# Mutating a minibinder against a Bacillota epimerase

Target, an epimerase from Bacillota (possibly a single domain): MDNYLEEFGKIFIKEVRDRTIDVFDRKTQGLMKSKESQLLFERVNKLNDEQKSLISDIIPQIVDLSIHNMLCLFEEHDEFQIIVGGENIADISDGLSGELYTSDGWIEKFSEQRY

Starting minibinder, 94 residues: DDDYSGRLLRRLELRSPGGRLDVRVYVDRDGRSVIVVEIRDDRGNVRRKRVRSPRRLAFDRERILRVIQRALYYFLGRKDSSLFDFDDVDRALR

Backbone model:
């Protein structure tokens, strides 16, 4: 096996999961310049520490559910394919959405963000 | 739900502190495997995940076990998925 599944997983986790969590962390910390991001920060900044911690915990949960559901789409619908090295990665996996999980899964192996 | 039209090749049921586990392994006409992993708690709440693989998994215990582990992790998270003893699950797959 040419590790096309692992190749995709590494890039996918870093450029989708980690990037998205980082962007929302920056938004809730007031580090983004847009007016809408600053308005969000003002609302978040009024919360107590426990409420802020809850927001921080929810962010990765939403991201992980979203990427889980995206991978299910490619697992269940042959007309949509992710091709790496000429291979449809759904064809070299025993359940593409499951590749995210456990100690040998993509999130634990590749993510630099909280899990 | 039980309306999958493929041929049922394997089934296991197991009780654990995490609830009842029910796993069904089907193969369709194209040789693709469908594994349905289901848990039920004592109050009757049900979580179910359908997993599709291009491989024929009915007799590949290690791959079936990995599919089950990943589904339980999805249902319950890292901590609570350990309420299932995977030695017991592996034994039930024999």

The target site combines an acidic stretch (E75, E76, D78, D91, D94) with a surface formed by L65, H68, G98, E99, Y101, T102, D104, E108 and Y115. The binder faces the first mainly with strands 3 and 4 and helix 1, and the second mainly with helix 2.

All structures and effects here are computed predictions, not measurements. Each candidate mutates the baseline, the best binder so far, and is compared with it.

## Helix 2 and its neighbors

The first candidate combines F59Y, Y73E and Y74F. Binder F59 has no lasting target contact, Y73 lies against target Y101, T102 and Y115 and hydrogen-bonds to E108 and Y115, and Y74 rests on target H68 and Y101. The modelled interface improves, and all three mutations enter the baseline. E73 gives up target E108 but hydrogen-bonds to the T102 backbone, F74 additionally reaches target L65, and Y59 stays out of contact. A less polar ring may suit that leucine, though no mutation is isolated.

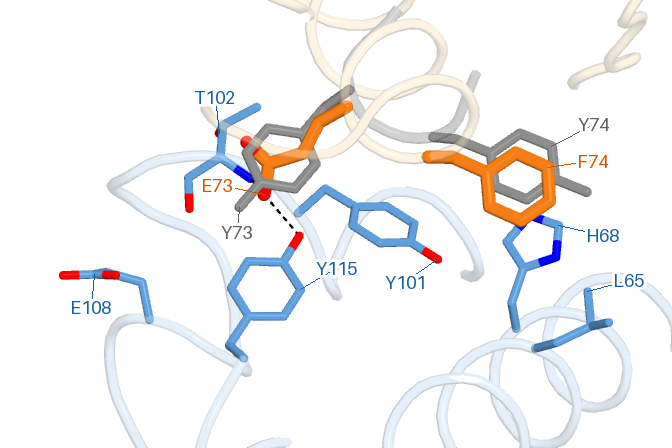
Y73E and Y74F near target L65, H68, Y101, T102 and Y115, with old side chains gray, new ones orange and target residues blue. Only one of the repeated predictions is pictured each time, with dashes for its possible hydrogen bonds; the discussion ignores those that don't recur across predictions.

I39V and F75L shrink two binder residues, in strand 3 and helix 2, that make no stable target contact. The predicted effect is positive, so both are kept. Neither new residue engages the target, although binder R70 gains a hydrogen bond to the target Y101 backbone. Any benefit is probably indirect.

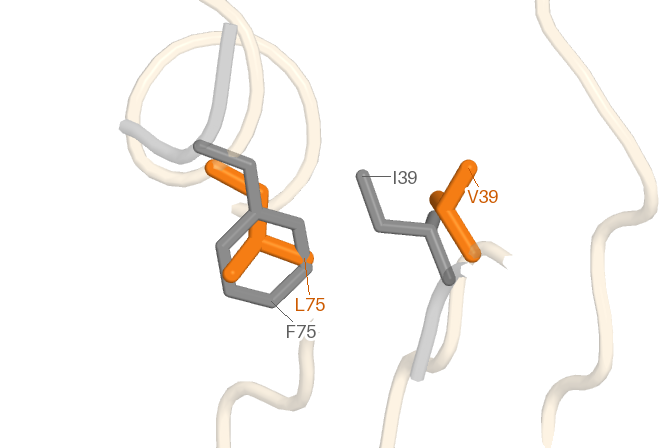
I39V and F75L, with no target residue close enough to draw.

Next come V51L and R78F. Binder V51 in strand 4 grazes target E75, D94 and G95, while R78 in helix 3 forms a salt bridge with target E108 and leans on Y115. The pair is predicted to be damaging. L51 settles against target G95, but F78 loses the arginine's contacts, and the missing charge pair is a likely cost.

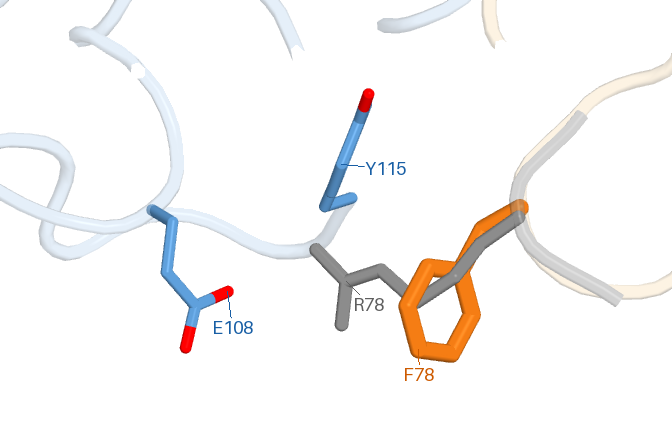
R78F beside target E108 and Y115.

R70H and F74I both alter helix 2. Binder R70 lies across target G98, E99, Y101 and T102, hydrogen-bonds to the G98 and Y101 backbones, and pairs with E99 and D104. F74 covers target L65, H68 and Y101. This candidate is far less likely to bind, by the model, and has no reliable placement. Histidine lacks arginine's reach and dependable charge, and isoleucine lacks a ring, so either could be responsible.

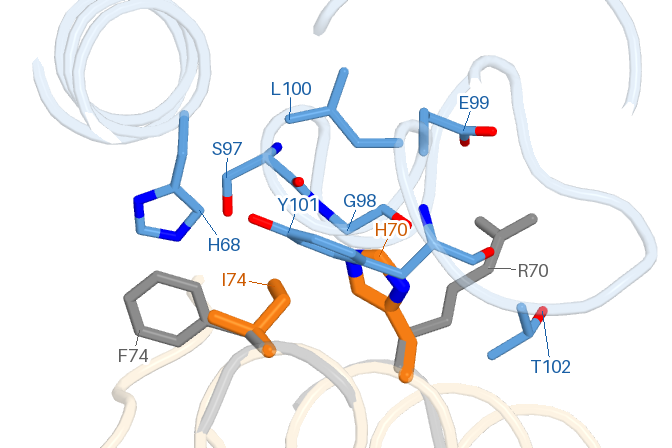
R70H and F74I overlaid on the baseline pose, near target H68, G98, E99 and Y101.

Q69N shortens a binder residue that only brushes target T102, while R70L replaces the arginine between target E99 and D104. The modelled interface deteriorates sharply, leaving the pose uncertain. Leucine's side chain can form neither salt bridges nor hydrogen bonds, making it the likelier culprit.

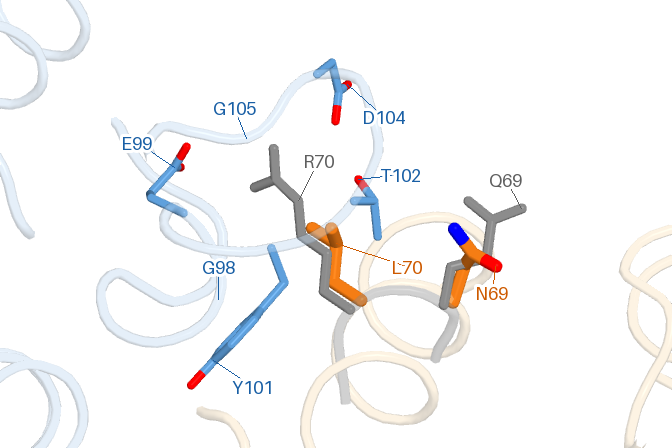
R70L and Q69N overlaid on the baseline pose, near target E99, T102 and D104.

R70Y is paired with E73Y, which restores the starting tyrosine where binder E73 hydrogen-bonds to target T102 and Y115. The predicted effect is strongly negative, and no trustworthy complex emerges. Since the starting design accommodates Y73, suspicion falls on losing R70's charge pairs.

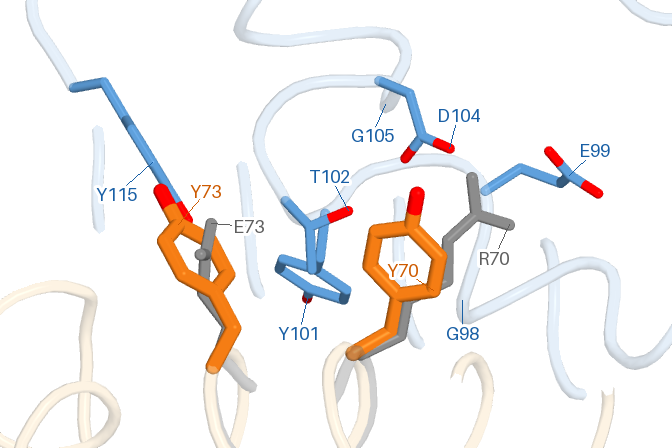
R70Y and E73Y overlaid on the baseline pose, near target E99, Y101, D104 and Y115.

## Around the target's carboxylates

R32Y and R52E act on the strands. Binder R32 pairs with target D78, while R52 rests on target E76 and makes hydrogen bonds involving backbone atoms with E75 and E76. Together they are predicted to be very damaging, with no dependable pose. Removing two positive charges and adding a negative one probably sets up repulsion with this acidic stretch.

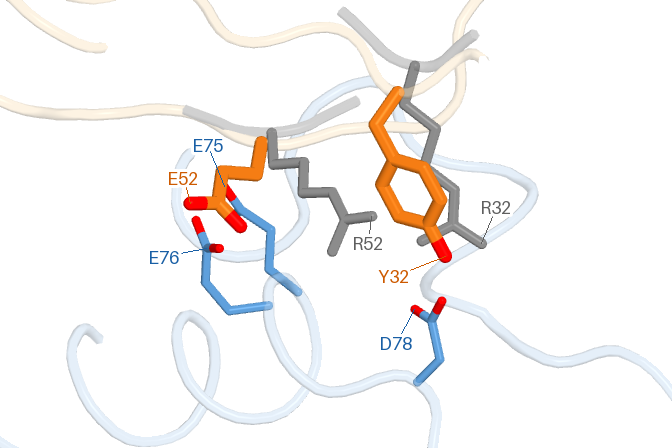
R52E and R32Y overlaid on the baseline pose, near target E75, E76 and D78.

Another candidate carries R55N, E73D and F74L. Binder R55 in helix 1 forms a salt bridge with target D94, and E73 and F74 both touch target Y101. By the model, binding becomes much less likely, and the binder's position is unresolved. A lost charge, a shorter reach and a missing ring could each contribute.

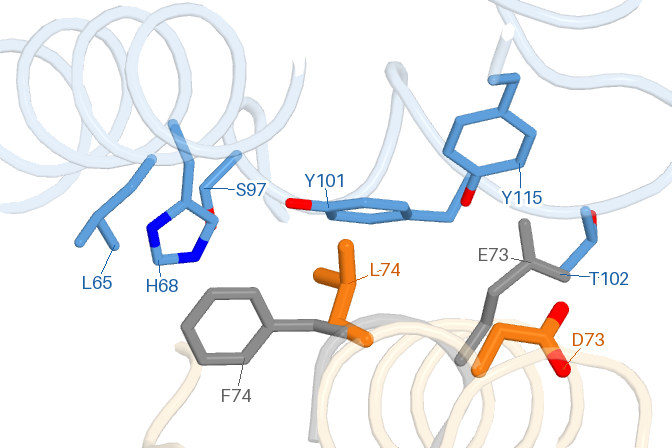
F74L and E73D overlaid on the baseline pose, near target L65, H68, Y101 and Y115.

R66P and R70E replace two helix 2 arginines that share target D104 as a salt-bridge partner. The modelled interface deteriorates severely, and the binder cannot be placed with confidence. Proline may disrupt the helix, while glutamate would face the like charges of target E99 and D104.

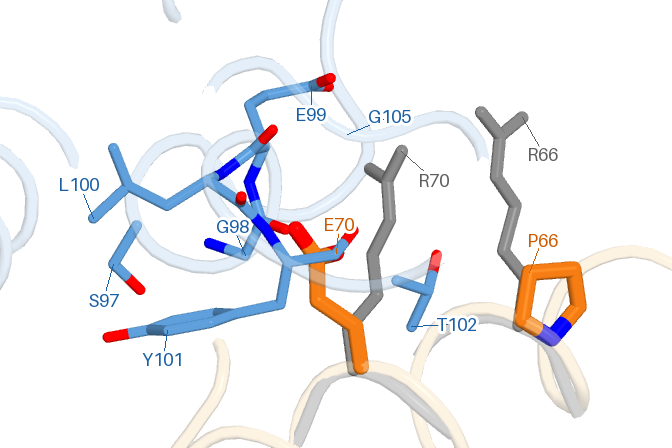
R70E and R66P overlaid on the baseline pose, near target G98, E99 and Y101.

V51H, R52N and R70T change the binder's light contact with target G95, its hold on E75 and E76, and its pairing with E99 and D104. The predicted effect is heavily negative, without a credible pose. Threonine is short and neutral, so it probably cannot stand in for R70, though the strand mutations may also matter.

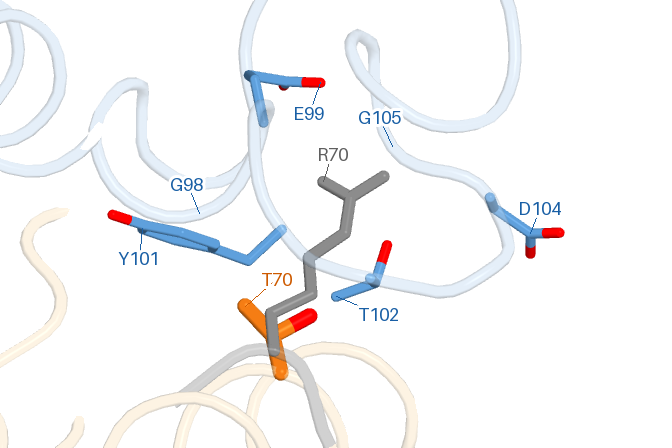
R70T near target G98, E99, Y101 and D104.

R66N and E73N put asparagines where the binder pairs with target D104 and hydrogen-bonds to T102 and Y115. They are predicted to be highly damaging. N66 has no lasting contact, and N73 merely rests on target T102. Both seem too short to preserve the polar links, and R70 staying in place does not compensate.

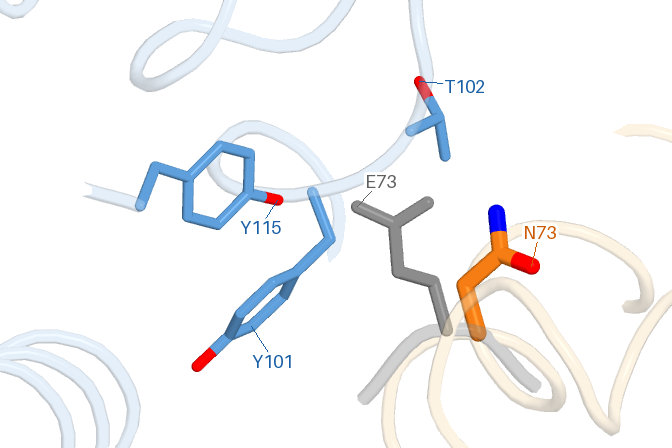
E73N beside target Y101, T102 and Y115.

R70N, E73Y and R78Y replace the binder's partners for target E99 and D104, T102 and Y115, and E108, respectively. The modelled interface deteriorates greatly. N70 only skims target G98 and T102, Y73 lies on Y101 and T102 without hydrogen bonds, and Y78 is out of contact. Ring packing apparently cannot repay the lost polar interactions.

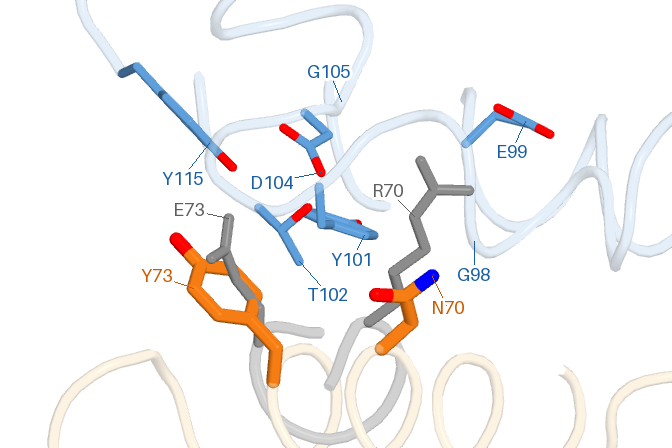
R70N and E73Y near target G98, Y101, T102 and Y115.

## Strand 4 and helix 1

K49N and R52Q alter strand 4, where binder K49 hydrogen-bonds to target H68 and S97, and R52 to E75 and E76. The mutations are predicted to be tolerated, with no clear gain, so the baseline stays. N49 still hydrogen-bonds to target H68, and Q52 keeps the main-chain bond to E75. Neutral amides seem sufficient here.

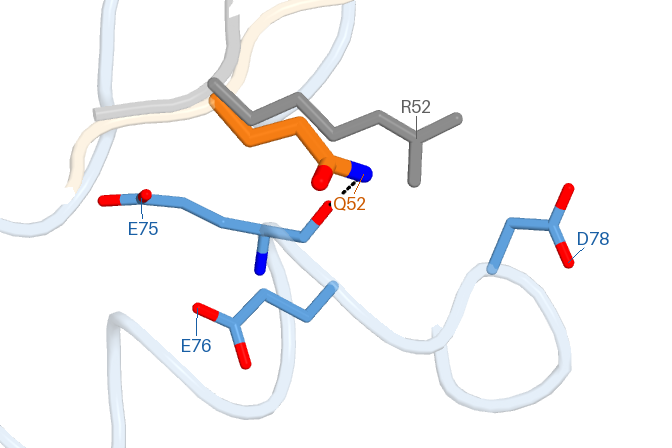
R52Q beside target E75, E76 and D78.

R32H, S53Y and P54Y follow. Binder R32 pairs with target D78, S53 hydrogen-bonds to target D94, and P54, in the loop after strand 4, sits against target D91. The model makes this candidate far less likely to bind and gives no firm pose. Two bulky rings may crowd a close approach, and histidine probably weakens the charge pair.

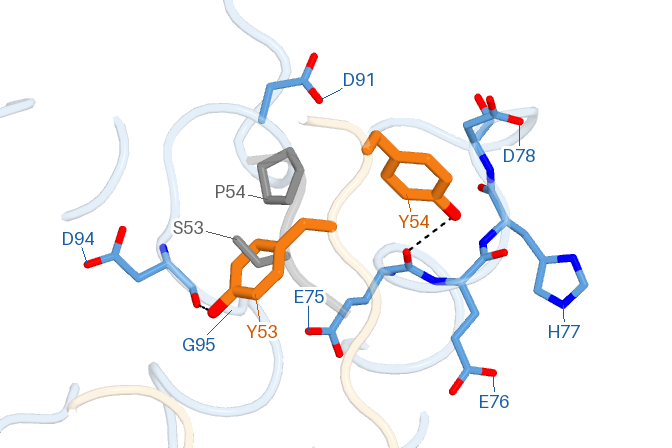
P54Y and S53Y near target D78, D91, D94 and G95.

R52N, R55K and Q69H change binder residues that meet target E75 and E76, pair with D94, and brush T102, respectively. The predicted effect is about neutral, and they are not kept. N52 retains the main-chain bond to target E75, K55 still pairs with D94, and H69 rests on T102. Preserving these interactions plausibly explains the tolerance.

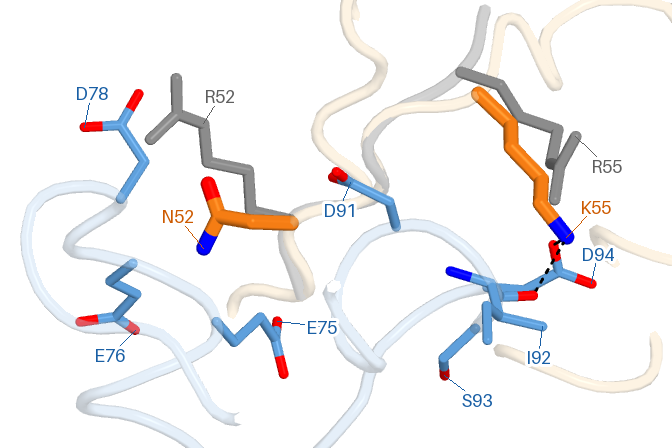
R52N and R55K near target E75, E76, I92 and D94.

L57V trims a helix 1 residue lying against target D94, and D80M replaces a helix 3 residue with no stable contact. The pair is predicted to be advantageous and joins the baseline. V57 still meets target D94, and M80 just reaches T102. Binder R32 gains a salt bridge to target D91, while R55 loses its own to D94. Removing a negative charge may help against this acidic target, but the contacts give no clear explanation.

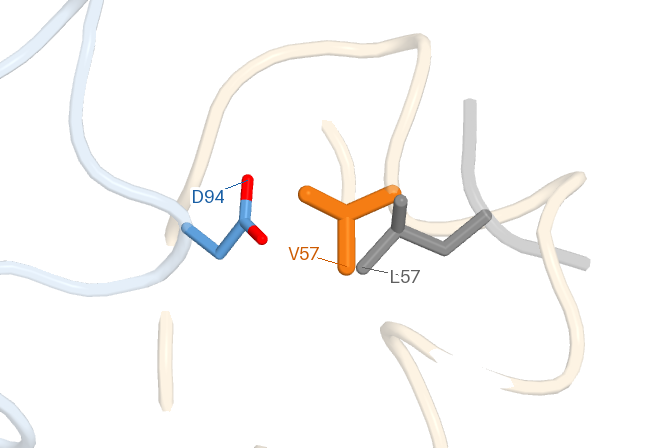
L57V beside target D94.

## Strand 4 and helix 2

R50F, R66V and E73M put hydrophobic side chains where the binder forms salt bridges with target E76 and D104 and hydrogen bonds with T102 and Y115. The predicted effect is severely negative, and the pose is unreliable. These side chains probably leave the target's polar groups without partners.

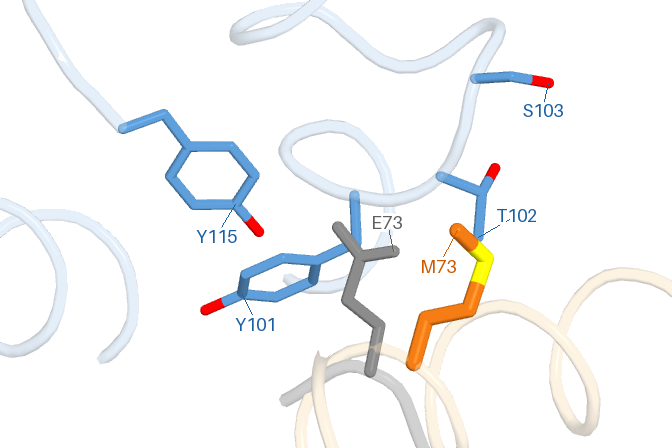
E73M overlaid on the baseline pose, near target Y101, T102 and Y115.

V51A and F74V shrink the binder's slight contact near target G95 and its ring against L65, H68 and Y101. The modelled interface deteriorates markedly, with no convincing placement. Like isoleucine and leucine, valine may fill the ring's space poorly, although V51A could share the blame.

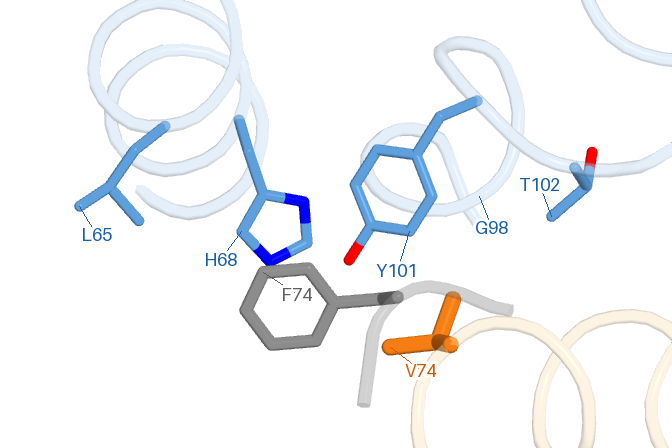
F74V near target L65, H68 and Y101.

## The resulting interface

The best design carries L57V, F59Y, I39V, Y73E, Y74F, F75L and D80M. Its modelled interface is confident and far better than the start's.

Best design: DDDYSGRLLRRLELRSPGGRLDVRVYVDRDGRSVIVVEVRDDRGNVRRKRVRSPRRVAYDRERILRVIQRALEFLLGRKMSSLFDFDDVDRALR

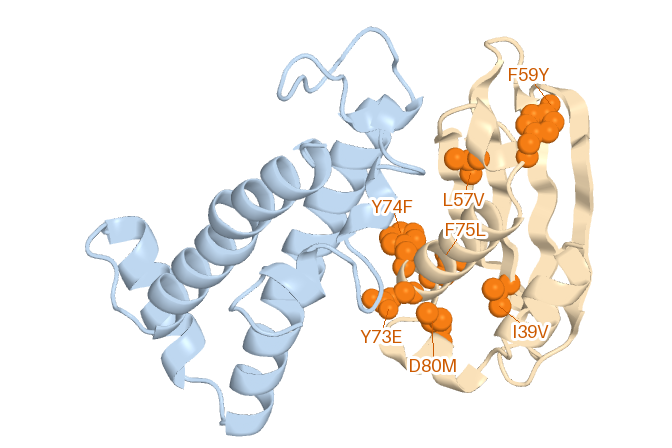
The whole final complex, with the target pale blue, the binder pale orange and side chains that differ from the start as orange spheres.

The predictions favor a positively charged binder built around helix 2, although mutations always come in groups, so individual roles are inferred. Arginine at binder position 70 appears central, reaching target E99, D104 and nearby backbone, and every candidate replacing it fares far worse. Binder R66 and R78 supply charge pairs for target D104 and E108. Position 74 seems to need an aromatic ring against target L65, H68 and Y101, and glutamate at 73 suits hydrogen bonding to T102 and Y115.

Along the target's acidic stretch, the predictions favor retaining binder R32, R50 and R63 and keeping 53 and 54 compact. Neutral amides are tolerated at 49 and 52, as is lysine at 55. They disfavor acids at 52 or 70, hydrophobic replacements for salt-bridging arginines, proline within helix 2, and aliphatic side chains at 74.